The target is small ribosomal subunit protein uS10.

Target sequence: MTFVTRLTLRSGDRNSLDKIVGDIKHSAEKKGVRVRGPHTPPPQTYRAPQYKRLDDIERKFPPWEYNVYERWIEISGHDASVRRVTDIEFPKGIHVEVEVSQVGLKK

Starting minibinder: GVPLRIDKNGEIEFRMSYYNNEEKRLADEIADLVMELAEKGITVEEDLDLEFDSPEEAIAFAEEMLAQ

Structure prediction before any mutation:
């Protein structure tokens, strides 16, 4: 019986994101739990021109940019110790999607 | 929503999002309950593909399954 926990973490604060990913990885290593990742998809970048009004293009400010960074990791093991890997404090401003699945043994 | 799948082979899948430690505590509780269901070998006669409106509803469902 194998439990797999996939964490997808997103934040505009890259440093906080990398810190929590590192903390999870260190926690898994200390507990002897298998970790895959972190995986780093390209960030989502948002750009908007800055105008005083919708029809005022005579003066332009530099475009406003905002990045949303993503990391995902997979934690796997054969018992509840997988759950304790993430029993740590998460910084604010991080969106986490957790997906827990149990993979049965085959024939 | 909070999706939860349980198949006839005893395979279980659960997904939830959170932004803060209060929501994380709920997600952790659901995950613990899901792992307990799997460890006890609780199965269903037909595949279930459920989506709860709240994490509290998912907790109540999992607790009810464990009680039986």
């Amino acid at each position: 019986m194998t439990f797999v926990t996939r964490l997808t973490l997103r934040s505009g604060d890259r440093n906080s994101l990398d810190k929590i990913v590192g903390d999870i990885k260190h926690s898994a290593e200390k507990k002897g739990v298998r970790v895959r990742g972190p995986h780093t998809p390209p960030p989502q970048t948002y750009r908007a021109p800055q105008y005083k009004r919708l029809d005022d293009i005579e003066r332009k400010f530099p475009p406003w940019e905002y990045n949303v960074y993503e990391r995902w990791i997979e934690i796997s093991g054969h018992d509840a110790s997988v759950r304790r890997v993430t029993d740590i404090e998460f910084p604010k401003g991080i969106h986490v999607e957790v997906e827990v699945s149990q993979v049965g043994l085959k024939k | 929503g909070v999706p939860l799948r349980i198949d006839k082979n005893g395979e279980i899948e659960f997904r939830m999002s959170y932004y803060n430690n209060e929501e994380k505590r709920l997600a952790d509780e659901i995950a613990d309950l899901v792992m307990e269901l799997a460890e006890k070998g609780i199965t269903v006669e037909e595949d279930l593909d459920l989506e709860f409106d709240s994490p509290e509803e998912a907790i109540a469902f999992a607790e009810e399954m464990l009680a039986q």

Every structure and outcome described here was predicted by a model, and none was measured.

The first variant combined Y18F and N21L. On the binder's second strand, Y18 packed against target F90, V96 and V98 and formed a backbone hydrogen bond with V96; N21, in the first helix, grazed target E89 and F90. These changes were predicted to decrease affinity sharply. No reliable complex emerged, leaving it unclear whether the lost hydroxyl or the new leucine was responsible.

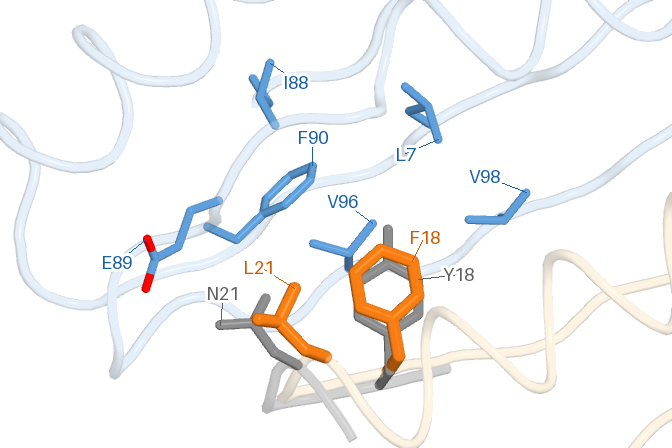
Y18F and N21L near target F90, V96 and V98, with old side chains gray, new ones orange and target residues blue. The close-ups each come from a single predicted structure, whose polar contacts are dashed; a bond that most other predictions lack is treated as absent in the text.

Next came Y19S and E29R. Loop residue Y19 lay against target I94 and H95, while helical E29 had no steady partner. This form was predicted to grip the target more tightly and became the working design. S19 hydrogen-bonded to H95, and R29 stayed out of contact. A small polar group may suit the histidine, although neither mutation was tested alone.

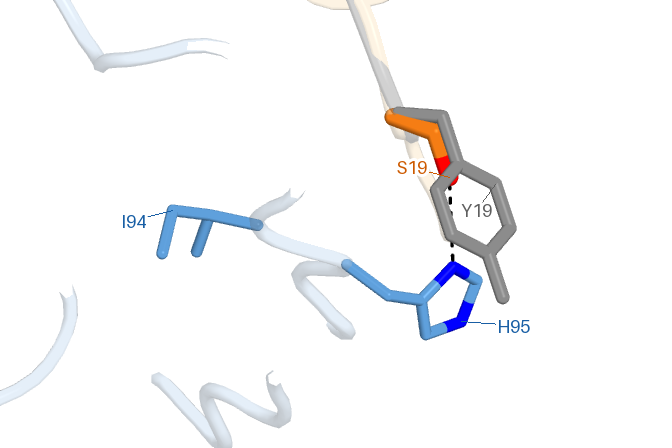
Y19S beside target I94 and H95.

G10L and E11I altered the start of the second strand. G10 brushed target Q102 and L105; E11 packed on target V103 and hydrogen-bonded to the G104 backbone. For predicted binding, the pair was highly detrimental. The variant could not be placed with confidence. Losing either glycine's flexibility or glutamate's hydrogen bond might account for this.

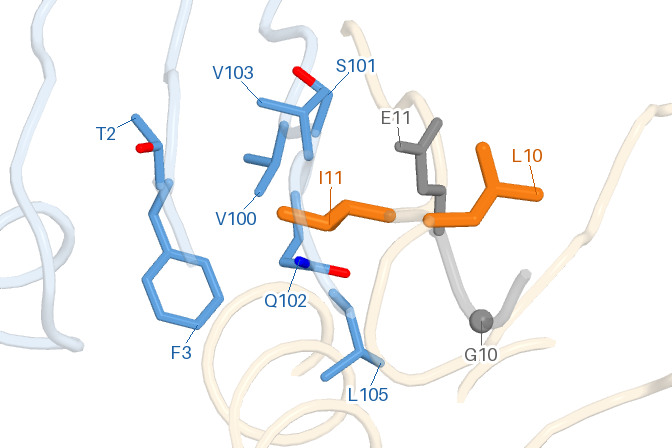
G10L and E11I, laid onto the working design's pose, near target Q102, V103 and L105.

R15K changed a second-strand residue that formed a salt bridge with target E97. Predicted binding worsened. Lysine kept the bridge and also touched target E99, so the contacts offered no clear explanation. Arginine's broader charged group may pair better with glutamate.

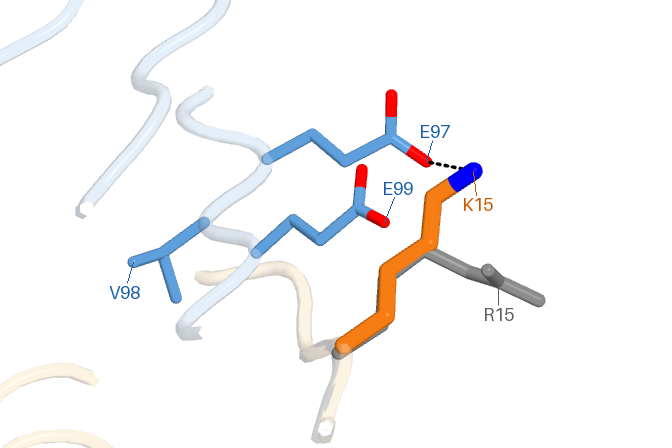
R15K facing target E97 and E99.

K24S and D28M lay in the first helix. K24 hydrogen-bonded to the backbone of target T86 and rested on F90; D28 formed a salt bridge with target R83, close to the like-charged D87. The sequence containing both was predicted to bind far more loosely. It yielded no dependable pose, perhaps because serine lacked lysine's reach, methionine lacked a charge, or both.

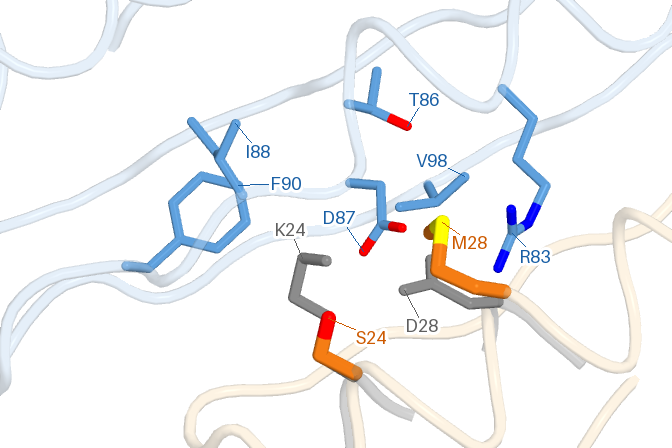
K24S and D28M near target R83, T86, D87 and F90.

L4I affected a first-strand residue without a steady target contact. The change left predicted affinity about the same and was not adopted. Isoleucine also stayed clear of the target, though binder M35 gained contact with target V82.

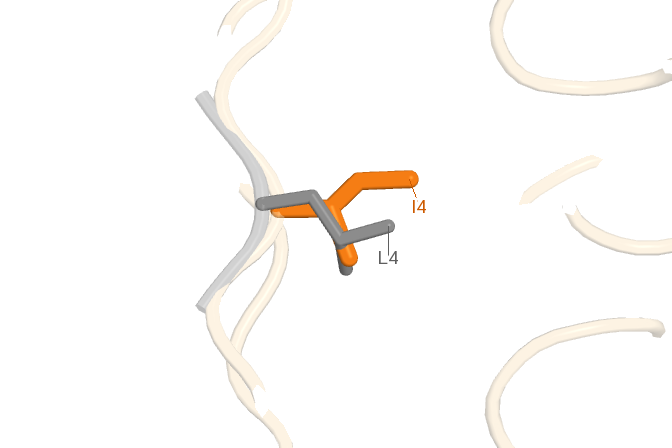
L4I, with no target residue close enough to draw.

E11K and S19Q replaced the glutamate that met target V103 and G104 and the serine that hydrogen-bonded to target H95. This form was expected to grip less tightly. K11 packed on target Q102 instead, and Q19 merely leaned on H95. Both hydrogen bonds had gone, and either loss could have mattered.

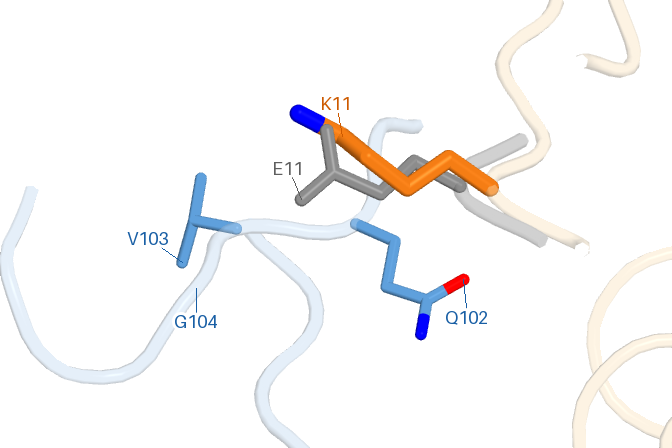
E11K near target Q102, V103 and G104.

I6L changed another first-strand residue lying away from the target. For computed binding, it was detrimental. Leucine made no contact either, but binder E11 and D28 stopped packing on target V103 and R83, respectively. The altered branching may have shifted the binder's own fold.

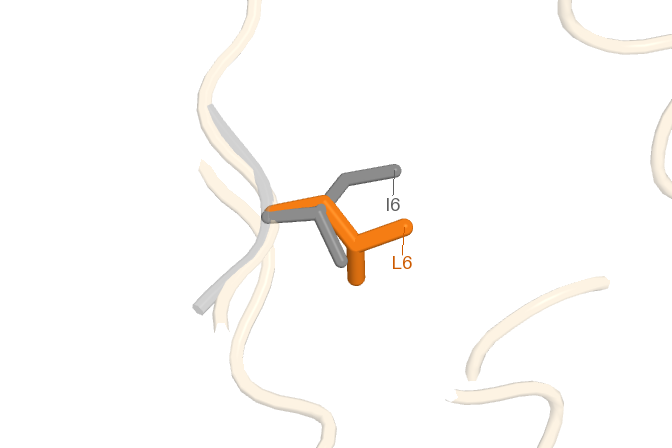
I6L, with no target residue within drawing range.

K8V and N9V fell in the loop before the second strand, where K8 had no regular partner and N9 skimmed target L105. Modelled binding worsened. The valines added no contacts, while binder E11 lost its packing on target V103 and binder A31 on target R83. Valine often fits turns poorly, which could have displaced the neighbouring strand.

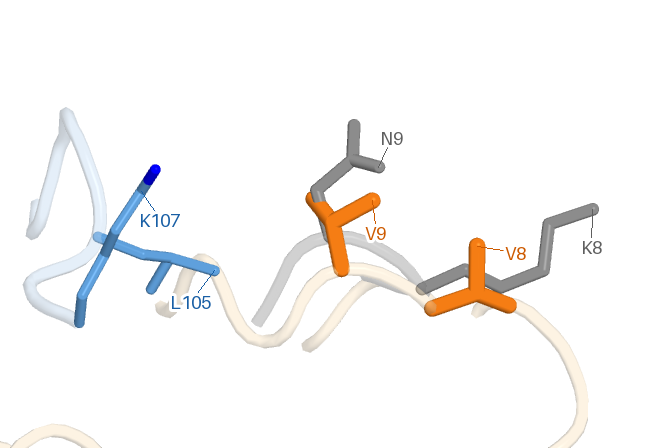
K8V and N9V near target L105 and K107.

K24F and D28E returned to the helical residues that engaged target T86 and F90, and target R83, respectively. This sequence was predicted to bind much more loosely. No convincing bound arrangement was found. Glutamate preserved the charge but added length, and phenylalanine's side chain could not supply lysine's hydrogen bond; their effects could not be separated.

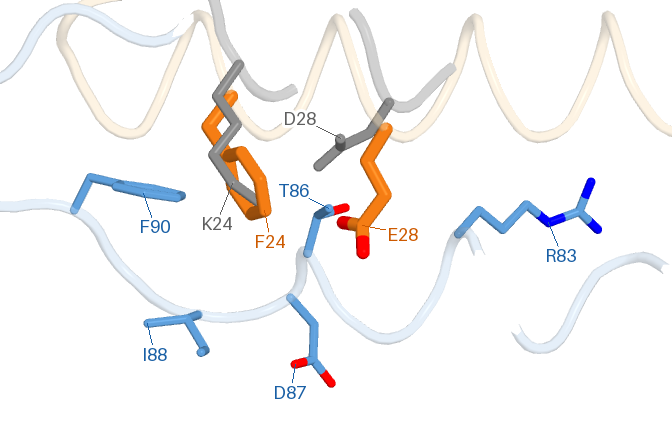
K24F and D28E near target R83, T86 and F90.

R15E reversed the charge of the residue paired with target E97. The change greatly decreased predicted affinity, and the binder's placement became uncertain. A glutamate facing target E97 and E99 would probably be repelled, consistent with the smaller penalty for lysine, which stayed positive.

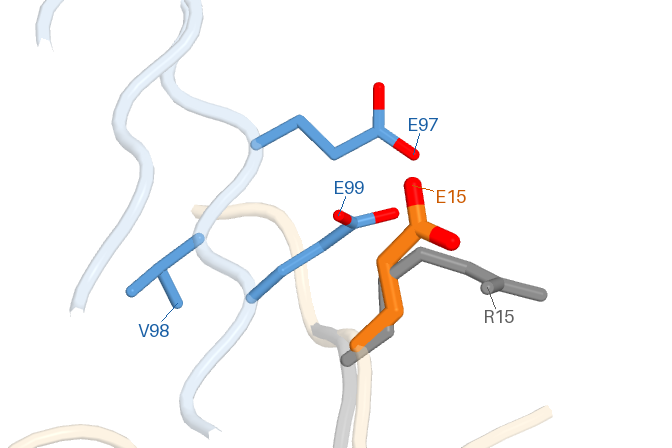
R15E, superimposed on the working design's pose, opposite target E97 and E99.

M16K changed a second-strand residue whose backbone hydrogen-bonded to target V98. This form was computed to grip less tightly. The bond survived and binder S17 gained contact with target E97, but binder Y18 came away from target F90. A charge may have disturbed the nonpolar packing nearby.

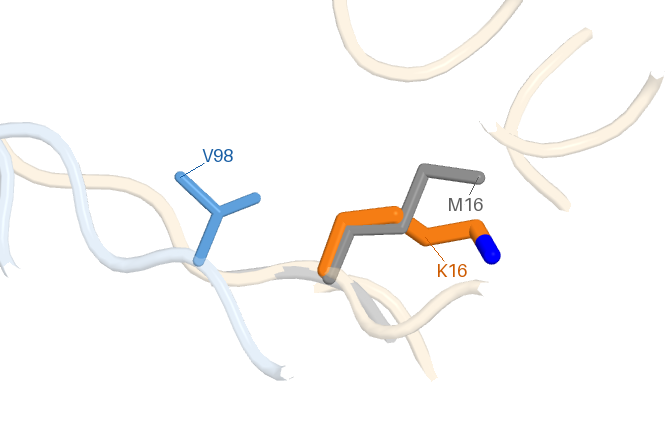
M16K beside target V98.

Y18I replaced the ring that lay across target F90, V96 and V98. For predicted binding, it was strongly detrimental. Isoleucine kept the backbone bond and touched F90 and V98, but no longer packed on V96. Binder S17 gained a hydrogen bond to target E97, while binder E11 lost its contact with target V103. The shorter side chain probably covered this patch less well, though the earlier variant containing Y18F cautioned that a ring might not suffice.

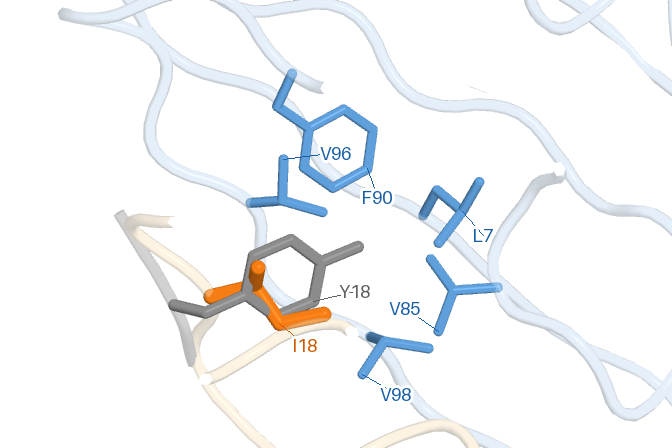
Y18I among target F90, V96 and V98.

F14M altered a second-strand residue that met target V100 through both packing and a backbone hydrogen bond. Predicted binding worsened considerably. Methionine retained both interactions; elsewhere, binder S17 gained packing on target E97 and binder D28 lost it on target R83. These shifts hardly explained so large an effect, but the rigid ring may have braced the interface.

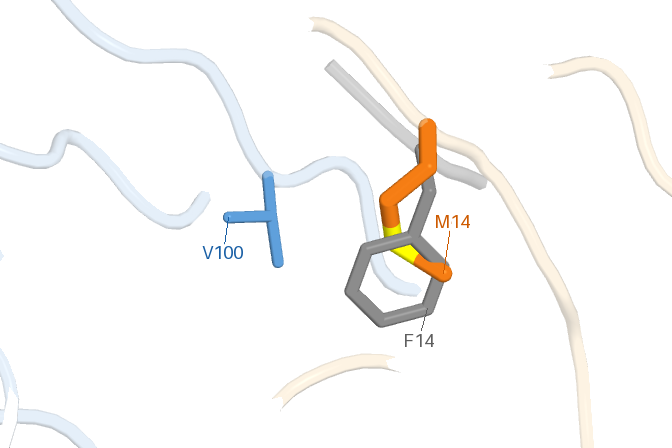
F14M against target V100.

E13T replaced a second-strand glutamate that touched target S101 and sat near the like-charged target E99. The sequence containing it was predicted to bind more tightly and became the working design. Threonine packed on E99 and hydrogen-bonded to S101. It probably relieved repulsion, and its branched shape is generally at home in strands.

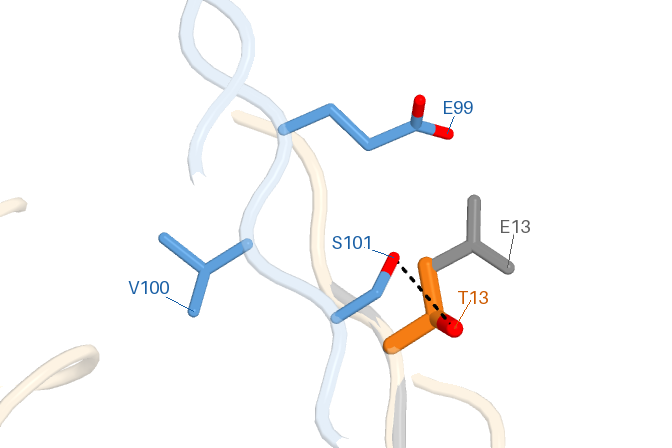
E13T beside target E99 and S101.

E11M changed, on its own, the residue that packed on target V103 and bonded to the G104 backbone. It decreased predicted affinity. Methionine touched target Q102, G104, L105 and K106 but made no hydrogen bond. Binder T13 also lost its bond to target S101, and binder A38 its packing on Q102. Broader contact apparently could not replace the polar anchor, an interpretation compatible with the isoleucine and lysine variants.

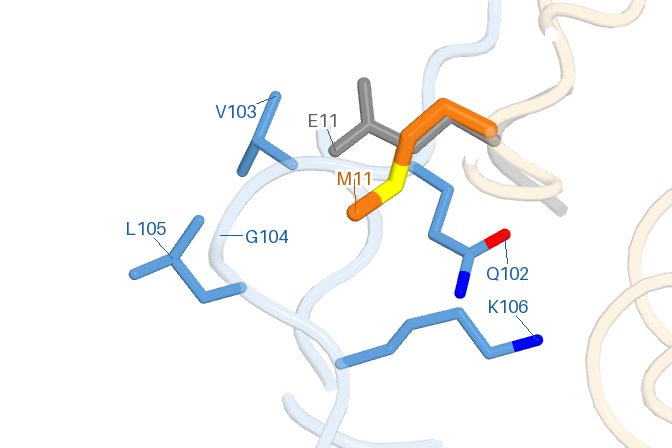
E11M near target Q102, G104, L105 and K106.

K24S was then paired with E39L, both in the first helix. K24 engaged target T86 and F90, whereas E39 only grazed target M1 and A80. This form was predicted to grip far less tightly. S24 scarcely reached its partners, and binder L39 and A38 packed on target M1. Binder D28 lost its salt bridge to target R83, and binder E11 its bond to target G104. Every variant lacking K24 fared badly, suggesting that lysine mattered, although it was never changed alone.

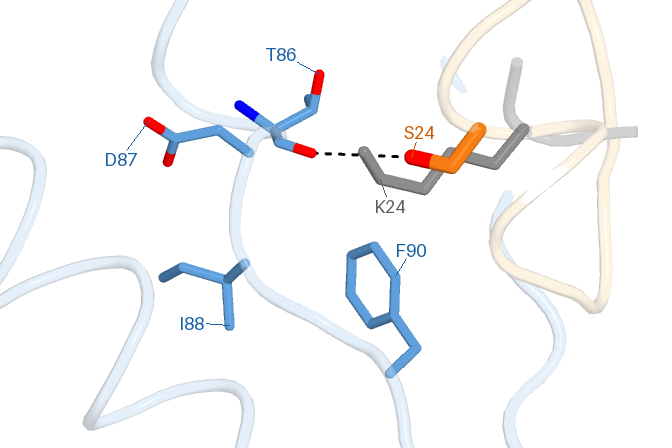
K24S near target T86 and F90.

The best design overall carried Y19S, E29R and E13T, and was predicted to bind far better than the starting minibinder, with a confidently modelled interface.

Final sequence: GVPLRIDKNGEITFRMSYSNNEEKRLADRIADLVMELAEKGITVEEDLDLEFDSPEEAIAFAEEMLAQ

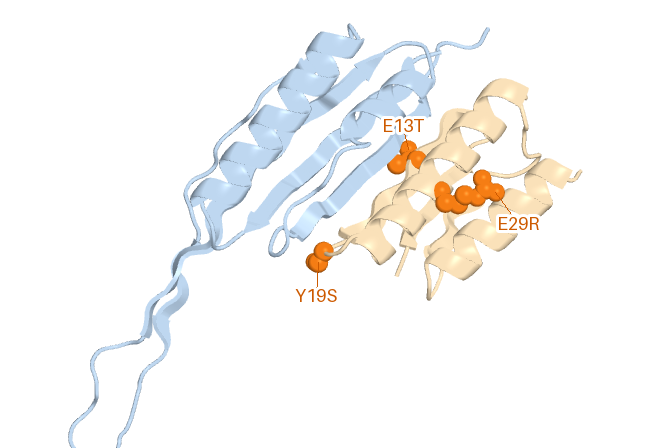
The final complex, with the target pale blue, the binder pale orange and the side chains changed from the start shown as orange spheres.

The predictions favored a binder strand paired with the target's strand, through backbone hydrogen bonds from binder I12, F14, M16 and Y18 to target Q102, V100, V98 and V96. Along it, they favored phenylalanine at 14, nonpolar methionine at 16 and tyrosine at 18, the last covering target F90, V96 and V98. Opposite the target's acidic E97 and E99, arginine at 15 and a neutral threonine at 13 did best. Glutamate at 11 and serine at 19 secured the ends with hydrogen bonds to target G104 and H95.

On the helix, the favored design kept K24 reaching target T86 and F90, D28 and D32 pairing with target R83, and A31, M35 and A38 packing along the surface formed by target R83, A80, F3 and Q102; the last four of these binder positions were never varied. The predictions argued against acidic side chains facing the target's glutamates, against replacing the aromatic residues, and against trading hydrogen bonds for nonpolar contact. They also favored leaving binder I6 and the K8–N9 loop intact, although these had little or no contact with the target.